A tryptophan on a helix near the target's N-terminus is the landmark of this site, with two helices and the tail of the starting binder gathered around it. The target is a deazaflavin-dependent nitroreductase family protein from Actinomycetes, and the binder is a three-helix miniprotein of 76 residues.

Target sequence: MSDQPTPDINDWNARIIAEVRASGGYAAWSSEAEFAAGRPVPPRIPGFGDSRGMPLILVHHTGAKTGRARISPLFYLPVGDSWAVFGTHGGSPHHPAWYRNLMADPQVTVEAGAETVSAVARLTEGAERAQIWAEQTALVPKFADFEVASGRQIPVVLLERAT

Starting binder: MKEEIKKLLATVRELTKQKFESYEEPDELNKKMGKAEKEFKALIKRVKEEAPDSPELYSLLFKVAGAQFDLALAVM

Predicted structure:
């Protein structure tokens, strides 16, 4: 029996997951939408989203140390029939936990729009990484700022359909 | 209400600084962000009810919304 509890709206991650599922792949930031009903919204990041909100995928992964199932709502760039995800962590000098989890266990499930598919995470390197990173930073220039601030090379992970 | 909104803005900006120092798991940050969003929604409601035509209060609320958006980008 699936006993899916009502999302804890005081847990930001759980609220975003619920919103992505309800909308078929978007997070509109409910607070922003409520504010905009009578006031202008802040500018969106260029190249990132539209009037429906920001398109996100949900990546199901396993905590490397805990073995706990986790779900991360992630920004993505479509690459063929795969999804590229980026370990920017807002410019932090530390990789995000989901990246470390994916490197430890690359077997993931991706919820993308109405699709739910098995995928395998693969760290891109060399020219492949450089091409995807260039495309992402051209679309969303703030990602280059994150890399500069972080003092590290941002990992670019490709989620490739398993079947 | 003005001082409450300013305090919330400072809180969200402090959470942004903490994101650069975050450890491996963002659970505590997710909880703090969720609390900040709940407070923001409550303040929006109060402004709409008690001071619906205040440009200053809406300008402050707009800044909080932008700061929360920037923080959300950093956490994902």
């Amino acid at each position: 029996m699936s006993d899916q509890p009502t999302p804890d709206i005081n847990d930001w991650n759980a609220r975003i997951i619920a919103e992505v599922r309800a909308s078929g792949g978007y997070a509109a930031w409910s607070s922003e939408a409520e504010f905009a009903a009578g006031r202008p919204v802040p500018p969106r990041i260029p190249g990132f989203g539209d009037s429906r909100g920001m398109p996100l995928i949900l990546v199901h992964h396993t905590g490397a140390k805990t073995g706990r199932a986790r779900i991360s709502p992630l920004f993505y760039l479509p690459v063929g029939d795969s999804w590229a995800v980026f370990g920017t962590h807002g410019g932090s000098p530390h990789h995000p936990a989901w990246y470390r989890n994916l490197m430890a266990d690359p077997q993931v499930t991706v919820e993308a729009g109405a699709e739910t598919v098995s995928a395998v995470a693969r760290l891109t390197e060399g020219a492949e990484r450089a091409q995807i990173w260039a495309e992402q930073t051209a679309l969303v220039p703030k990602f280059a700022d994150f890399e500069v601030a972080s003092g590290r090379q941002i990992p670019v992970v490709l989620l490739e359909r398993a079947t | 209400m003005k001082e409450e909104i300013k305090k919330l803005l400072a809180t969200v900006r402090e959470l942004t600084k903490q994101k650069f120092e975050s450890y491996e798991e963002p659970d505590e940050l997710n909880k703090k962000m969720g609390k900040a969003e709940k407070e923001f929604k409550a303040l929006i409601k109060r402004v709409k009810e008690e001071a619906p035509d205040s440009p200053e209060l809406y300008s402050l609320l707009f800044k909080v919304a932008g700061a929360q958006f920037d923080l959300a980008l950093a956490v994902m």

That tryptophan, W12, touches binder M33, E37, A72 and M76. The binder's third helix also covers nonpolar target residues including W29, F35, I45 and F75. The end of its first helix meets a target loop around G90, while the acidic stretch that follows pairs with target K65 and R70. Every structure here, and every gain, loss or lack of effect, is computed rather than measured. Each mutant is made from the best design so far and compared with it.

The first mutant is L73M, in helix 3, where leucine rests against target I45 and F75. Predicted affinity is about the same, so leucine stays. Methionine keeps F75, trades I45 for target F48 and F146, and makes a backbone hydrogen bond with target G90. This nonpolar patch seems to accept either side chain.

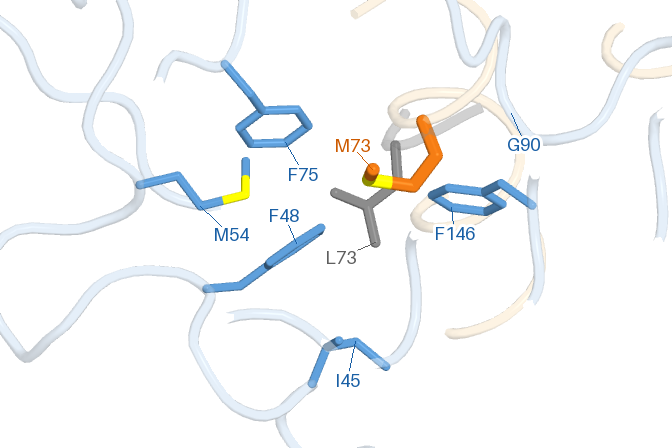
L73M among target I45, F48, F75 and F146, with the old side chain gray, the new one orange and target residues blue. Throughout, dashed lines are the polar contacts of just the one model drawn; the text counts only contacts that most of the models share.

K31L replaces a helix 2 lysine that only grazes target N10. The change is predicted to be tolerated, without benefit, and is not kept. Leucine lies against target D11, a charged partner that probably offers a hydrocarbon little.

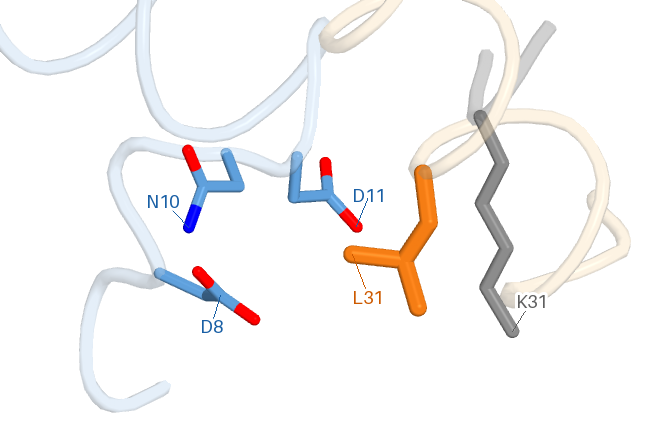
K31L beside target D8, N10 and D11.

Farther along helix 2, K41L removes a lysine in marginal contact with target E34. The calculation has no real preference, and lysine remains. Leucine merely brushes target R39, so neither side chain appears to contribute much.

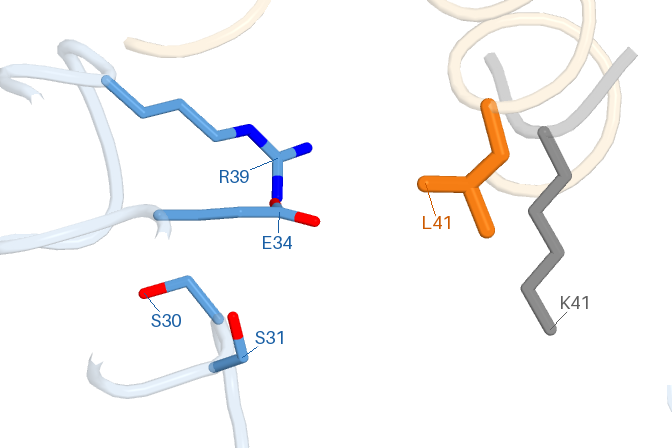
K41L with target E34 and R39.

F69Y adds a hydroxyl to a helix 3 ring seated on target W29 and I45. The modelled interaction holds steady, and the change is set aside. Tyrosine keeps both partners and adds target M54, but binder A72 loses target W12 and binder L73 exchanges target F75 for F48. The gains and losses may cancel.

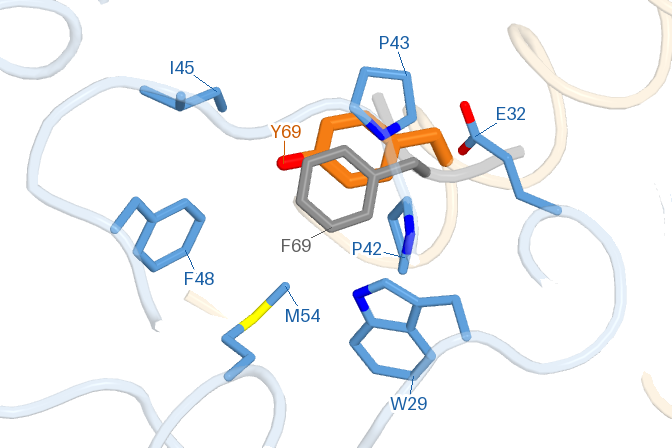
F69Y near target W29, I45 and M54.

In the loop after helix 1, S22K lengthens a residue that just reaches target H89. Predicted binding is essentially unchanged, so serine stays. Lysine finds no lasting partner on the target and presumably faces solvent.

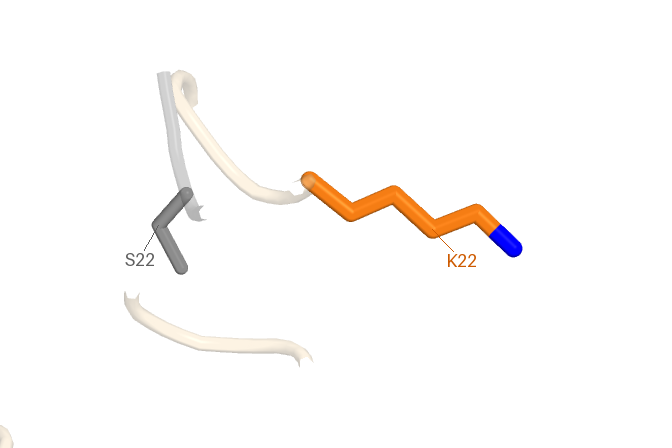
S22K, with the old binder laid onto the new pose and no target residue near enough to draw.

E25Y, in the same loop, replaces a glutamate that forms a salt bridge with target R70. The mutant is predicted to bind about as well and is not retained. Tyrosine gives up the bridge and only skims target W12, which suggests that this charge pair is dispensable in the starting design.

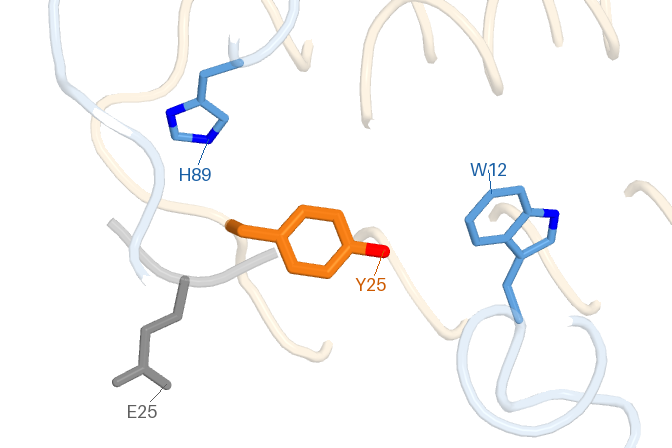
E25Y near target W12 and H89, with the old binder superposed on the new pose.

F20K alters the end of helix 1, where phenylalanine lies against target G90 and S92 and hydrogen-bonds to S92 through its backbone. Predicted affinity is higher, and this mutant becomes the best design so far. Lysine preserves those contacts and adds a hydrogen bond to the backbone of G90. A likely explanation is that its methylene chain supplies the packing while its amine reaches a carbonyl, to which a phenyl ring cannot donate a conventional hydrogen bond.

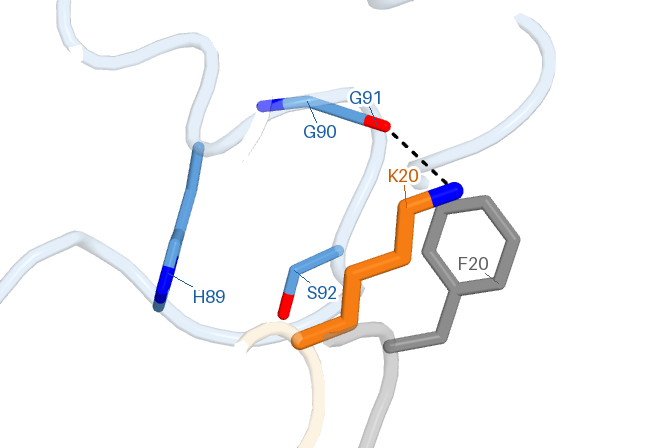
F20K against target H89, G90, G91 and S92.

Next door, K19V replaces a lysine whose backbone hydrogen-bonds to target H89. The calculation favors the change, and it is carried forward with K20. Valine makes the same bond, while new hydrogen bonds appear elsewhere, from binder E25 to target N101 and from the backbone of binder A74 to H89. The local contact does not explain the gain, although a nonpolar residue here may let the binder settle differently.

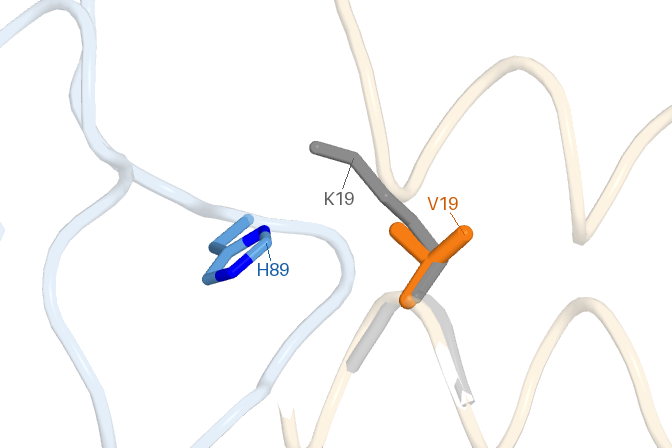
K19V next to target H89.

P52Y falls in the loop between helices 2 and 3, where proline has no persistent target contact. The predicted effect is neutral, and proline stays. Tyrosine finds no steady partner either, as expected for a position outside the interface.

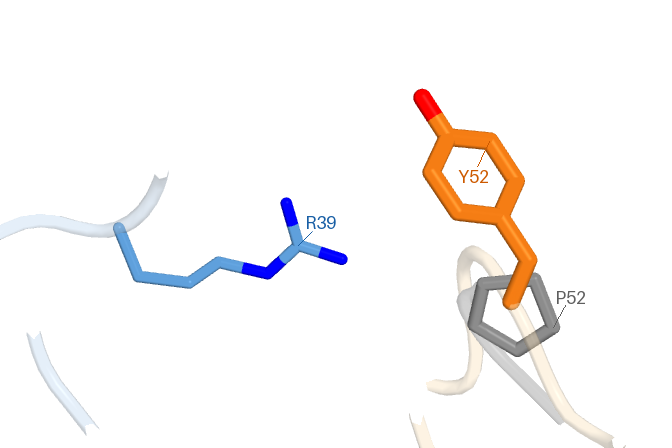
P52Y with target R39.

S22V returns to the loop serine at the edge of target H89. This mutant is predicted to bind more weakly and is dropped. Valine still hardly reaches H89, but its neighbors lose contacts: the backbone hydrogen bonds from binder V19 to H89 and from binder Y23 to target R100 disappear, and binder E24 switches its salt bridge from target K65 to R70. Since lysine is tolerated here in the starting design, size alone is an unlikely cause. Valine's branching close to the backbone may distort the loop.

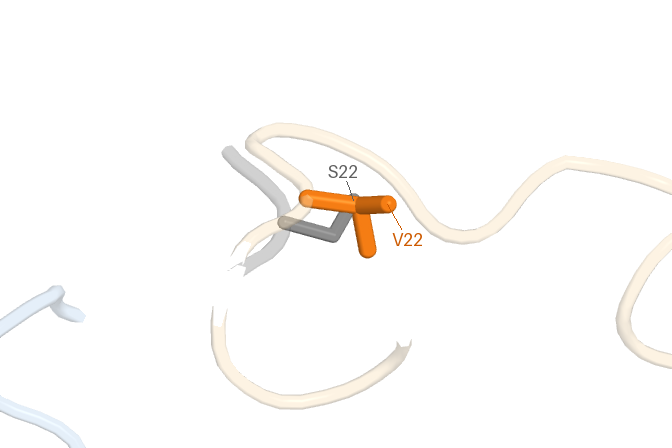
S22V, with no target residue close enough to be shown.

E25Y/A74H changes two regions at once. By now binder E25 lies against target R70 and A97, pairs with the charge of R70 and hydrogen-bonds to target N101, while A74 in helix 3 bonds to target H89 through its backbone. The modelled interaction gets much weaker, and both changes are discarded. Tyrosine leaves the glutamate's partners for target N13. Histidine contacts H89 and hydrogen-bonds to the backbone of target G90, while binder K20 loses its hold on G90. Histidine may be displacing that lysine, but it cannot take all the blame, because E25 has more to lose here than in the earlier E25Y mutant.

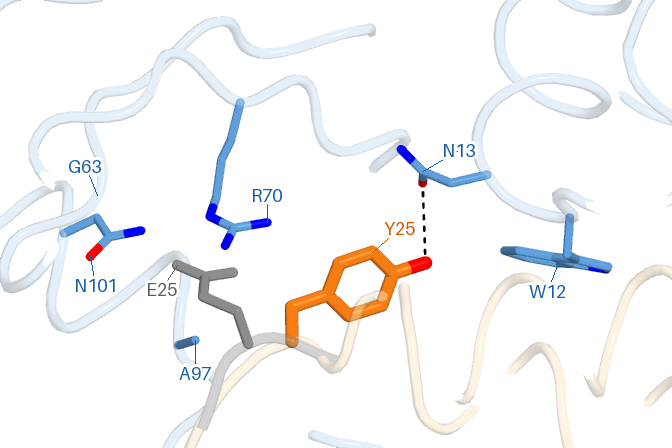
The E25Y change of E25Y/A74H, with target N13, R70, A97 and N101.

K20T shortens the lysine that touches and hydrogen-bonds to target G90 and S92. Predicted affinity is lower, so lysine is retained. Threonine holds on to S92 but loses G90 altogether. Taken with phenylalanine, this suggests that the position needs both reach and a hydrogen-bond donor.

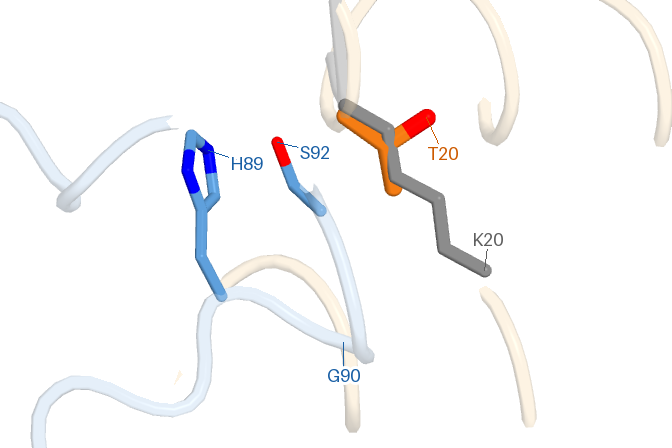
K20T beside target H89, G90 and S92.

V19L enlarges the valine whose backbone bonds to target H89. The calculation finds little difference, and valine stays. Leucine leans on H89 in place of the hydrogen bond, so either aliphatic residue seems to serve.

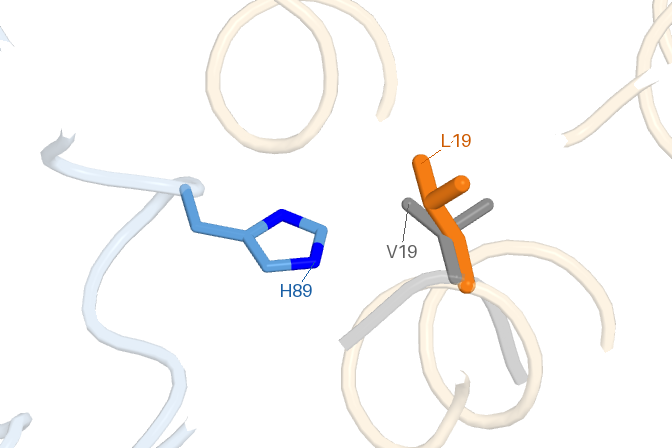
V19L alongside target H89.

K45R exchanges positive side chains at a helix 2 position with no stable target contact. Predicted affinity hardly moves, and the change is not adopted. Arginine also stays unpaired, which probably accounts for the result.

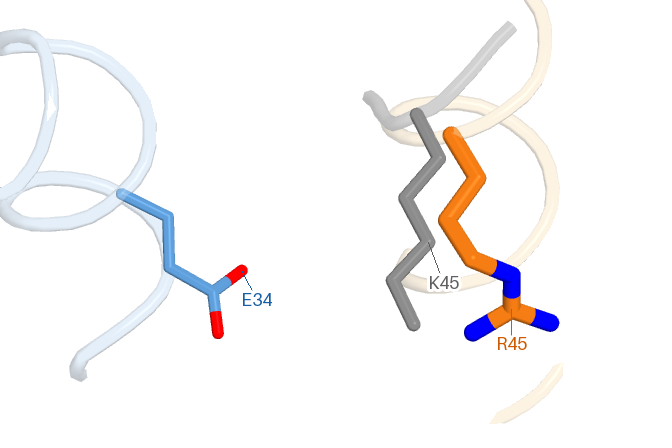
K45R with target E34.

Y23E/A72L combines a loop change with one in helix 3. Binder Y23 rests on target R100 and bonds to it through the backbone, while A72 touches target W12 and W29. The pair is predicted to be advantageous, and both changes enter the best design so far. Glutamate contacts and hydrogen-bonds to target H94, and leucine spans target W12 and M54. Nearby, binder S22 gains a backbone bond to target H89, and binder M76 shifts from W12 to target L74. A new polar partner and fuller nonpolar packing are both plausible reasons, but neither change is tested alone.

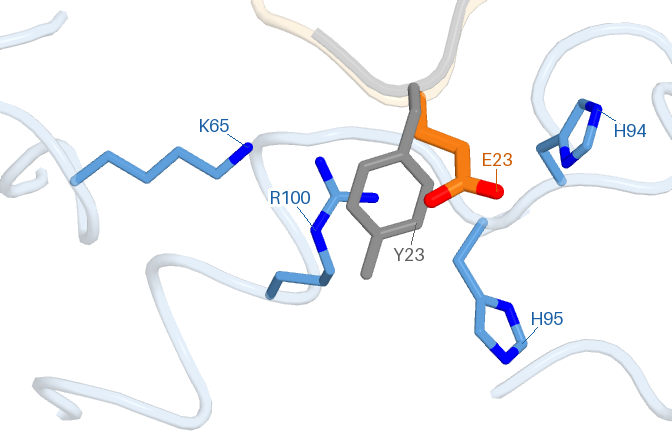
The Y23E change of Y23E/A72L, with target K65, H94 and R100.

M33L replaces the helix 2 methionine lying on target W12. It is disfavored by the calculation, and methionine stays. Leucine still touches W12, but binder E37 loses that ring and binder F69 loses target M54, despite gains elsewhere at target G90 and R68. The flexible, unbranched methionine may fit around the indole with less disturbance to its neighbors.

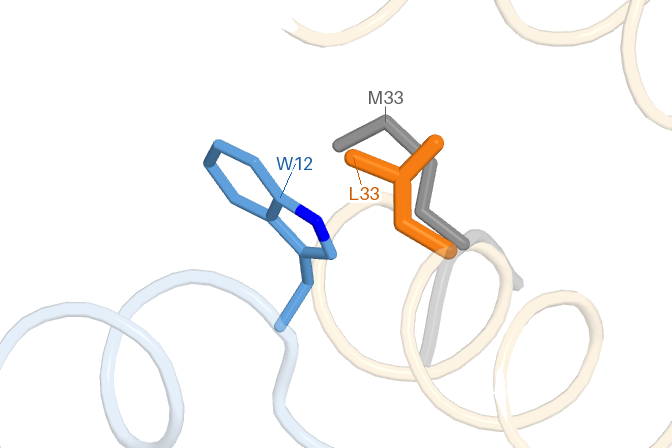
M33L against target W12.

L71F places a ring in helix 3 where leucine makes no sustained contact with the target. The mutant is predicted to bind more tightly, and the change is kept. Phenylalanine reaches target W12 and binder N30 gains contact with target N13, although a salt bridge between binder K31 and target D8 is lost. The larger aromatic side chain probably covers tryptophan surface that leucine cannot reach.

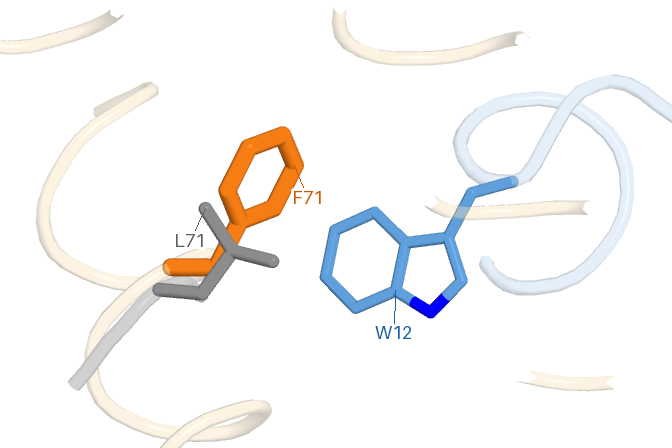
L71F beside target W12.

Y58W enlarges a helix 3 aromatic residue that sits on target F35. The modelled interaction is about as strong as before, so tyrosine remains. Tryptophan keeps F35 and adds target A36, but the extra surface apparently brings little.

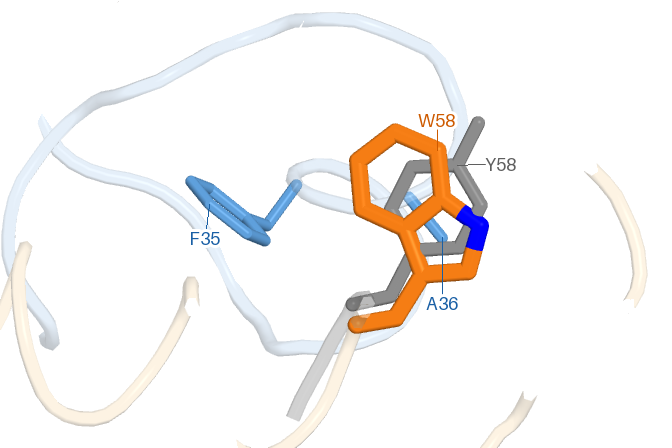
Y58W near target F35 and A36.

The best design overall is K19V/F20K/Y23E/L71F/A72L. The calculation favors it over the start by a large margin, and its interface is predicted with confidence.

Final binder: MKEEIKKLLATVRELTKQVKESEEEPDELNKKMGKAEKEFKALIKRVKEEAPDSPELYSLLFKVAGAQFDFLLAVM

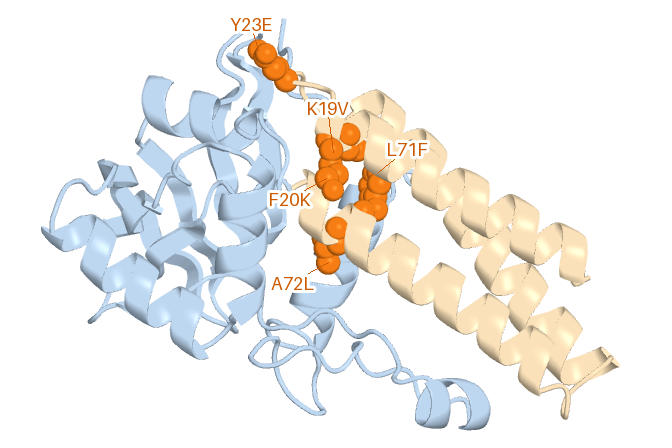
The whole final complex, with the target pale blue, the binder pale orange and side chains that differ from the start as orange spheres.

For this target, the predictions favor a binder that surrounds W12 with nonpolar side chains: methionine at binder position 33, an aromatic ring at 71 and leucine at 72, the last supported only together with E23. Binder N30 adds a backbone bond to W12, and binder E37 touches it while pairing with target R15. The nonpolar face continues with binder F69 on target W29, I45 and M54, binder L73 on target F48 and F146, and binder M76 on target L56, L74 and F75. Binder F40, I44, Y58, L61 and F62 gather around target F35. Similar side chains at 58, 69 and 73 are predicted to be tolerated without gain.

Along the target loop from H89 to H94, the predictions favor hydrogen bonding. This means a long donor such as lysine at binder position 20 to reach the backbone of target G90, with an aliphatic residue at 19 and serine at 22 beside it. The binder's acidic E23, E24, E25 and D27 then meet target H94, K65 and R70.

The calculations argue against short, branched residues at binder positions 20 and 22, leucine at 33, and above all the combination E25Y/A74H. The changes tried at 31, 41, 45 and 52, on or beyond the rim of the interface, bring no predicted benefit.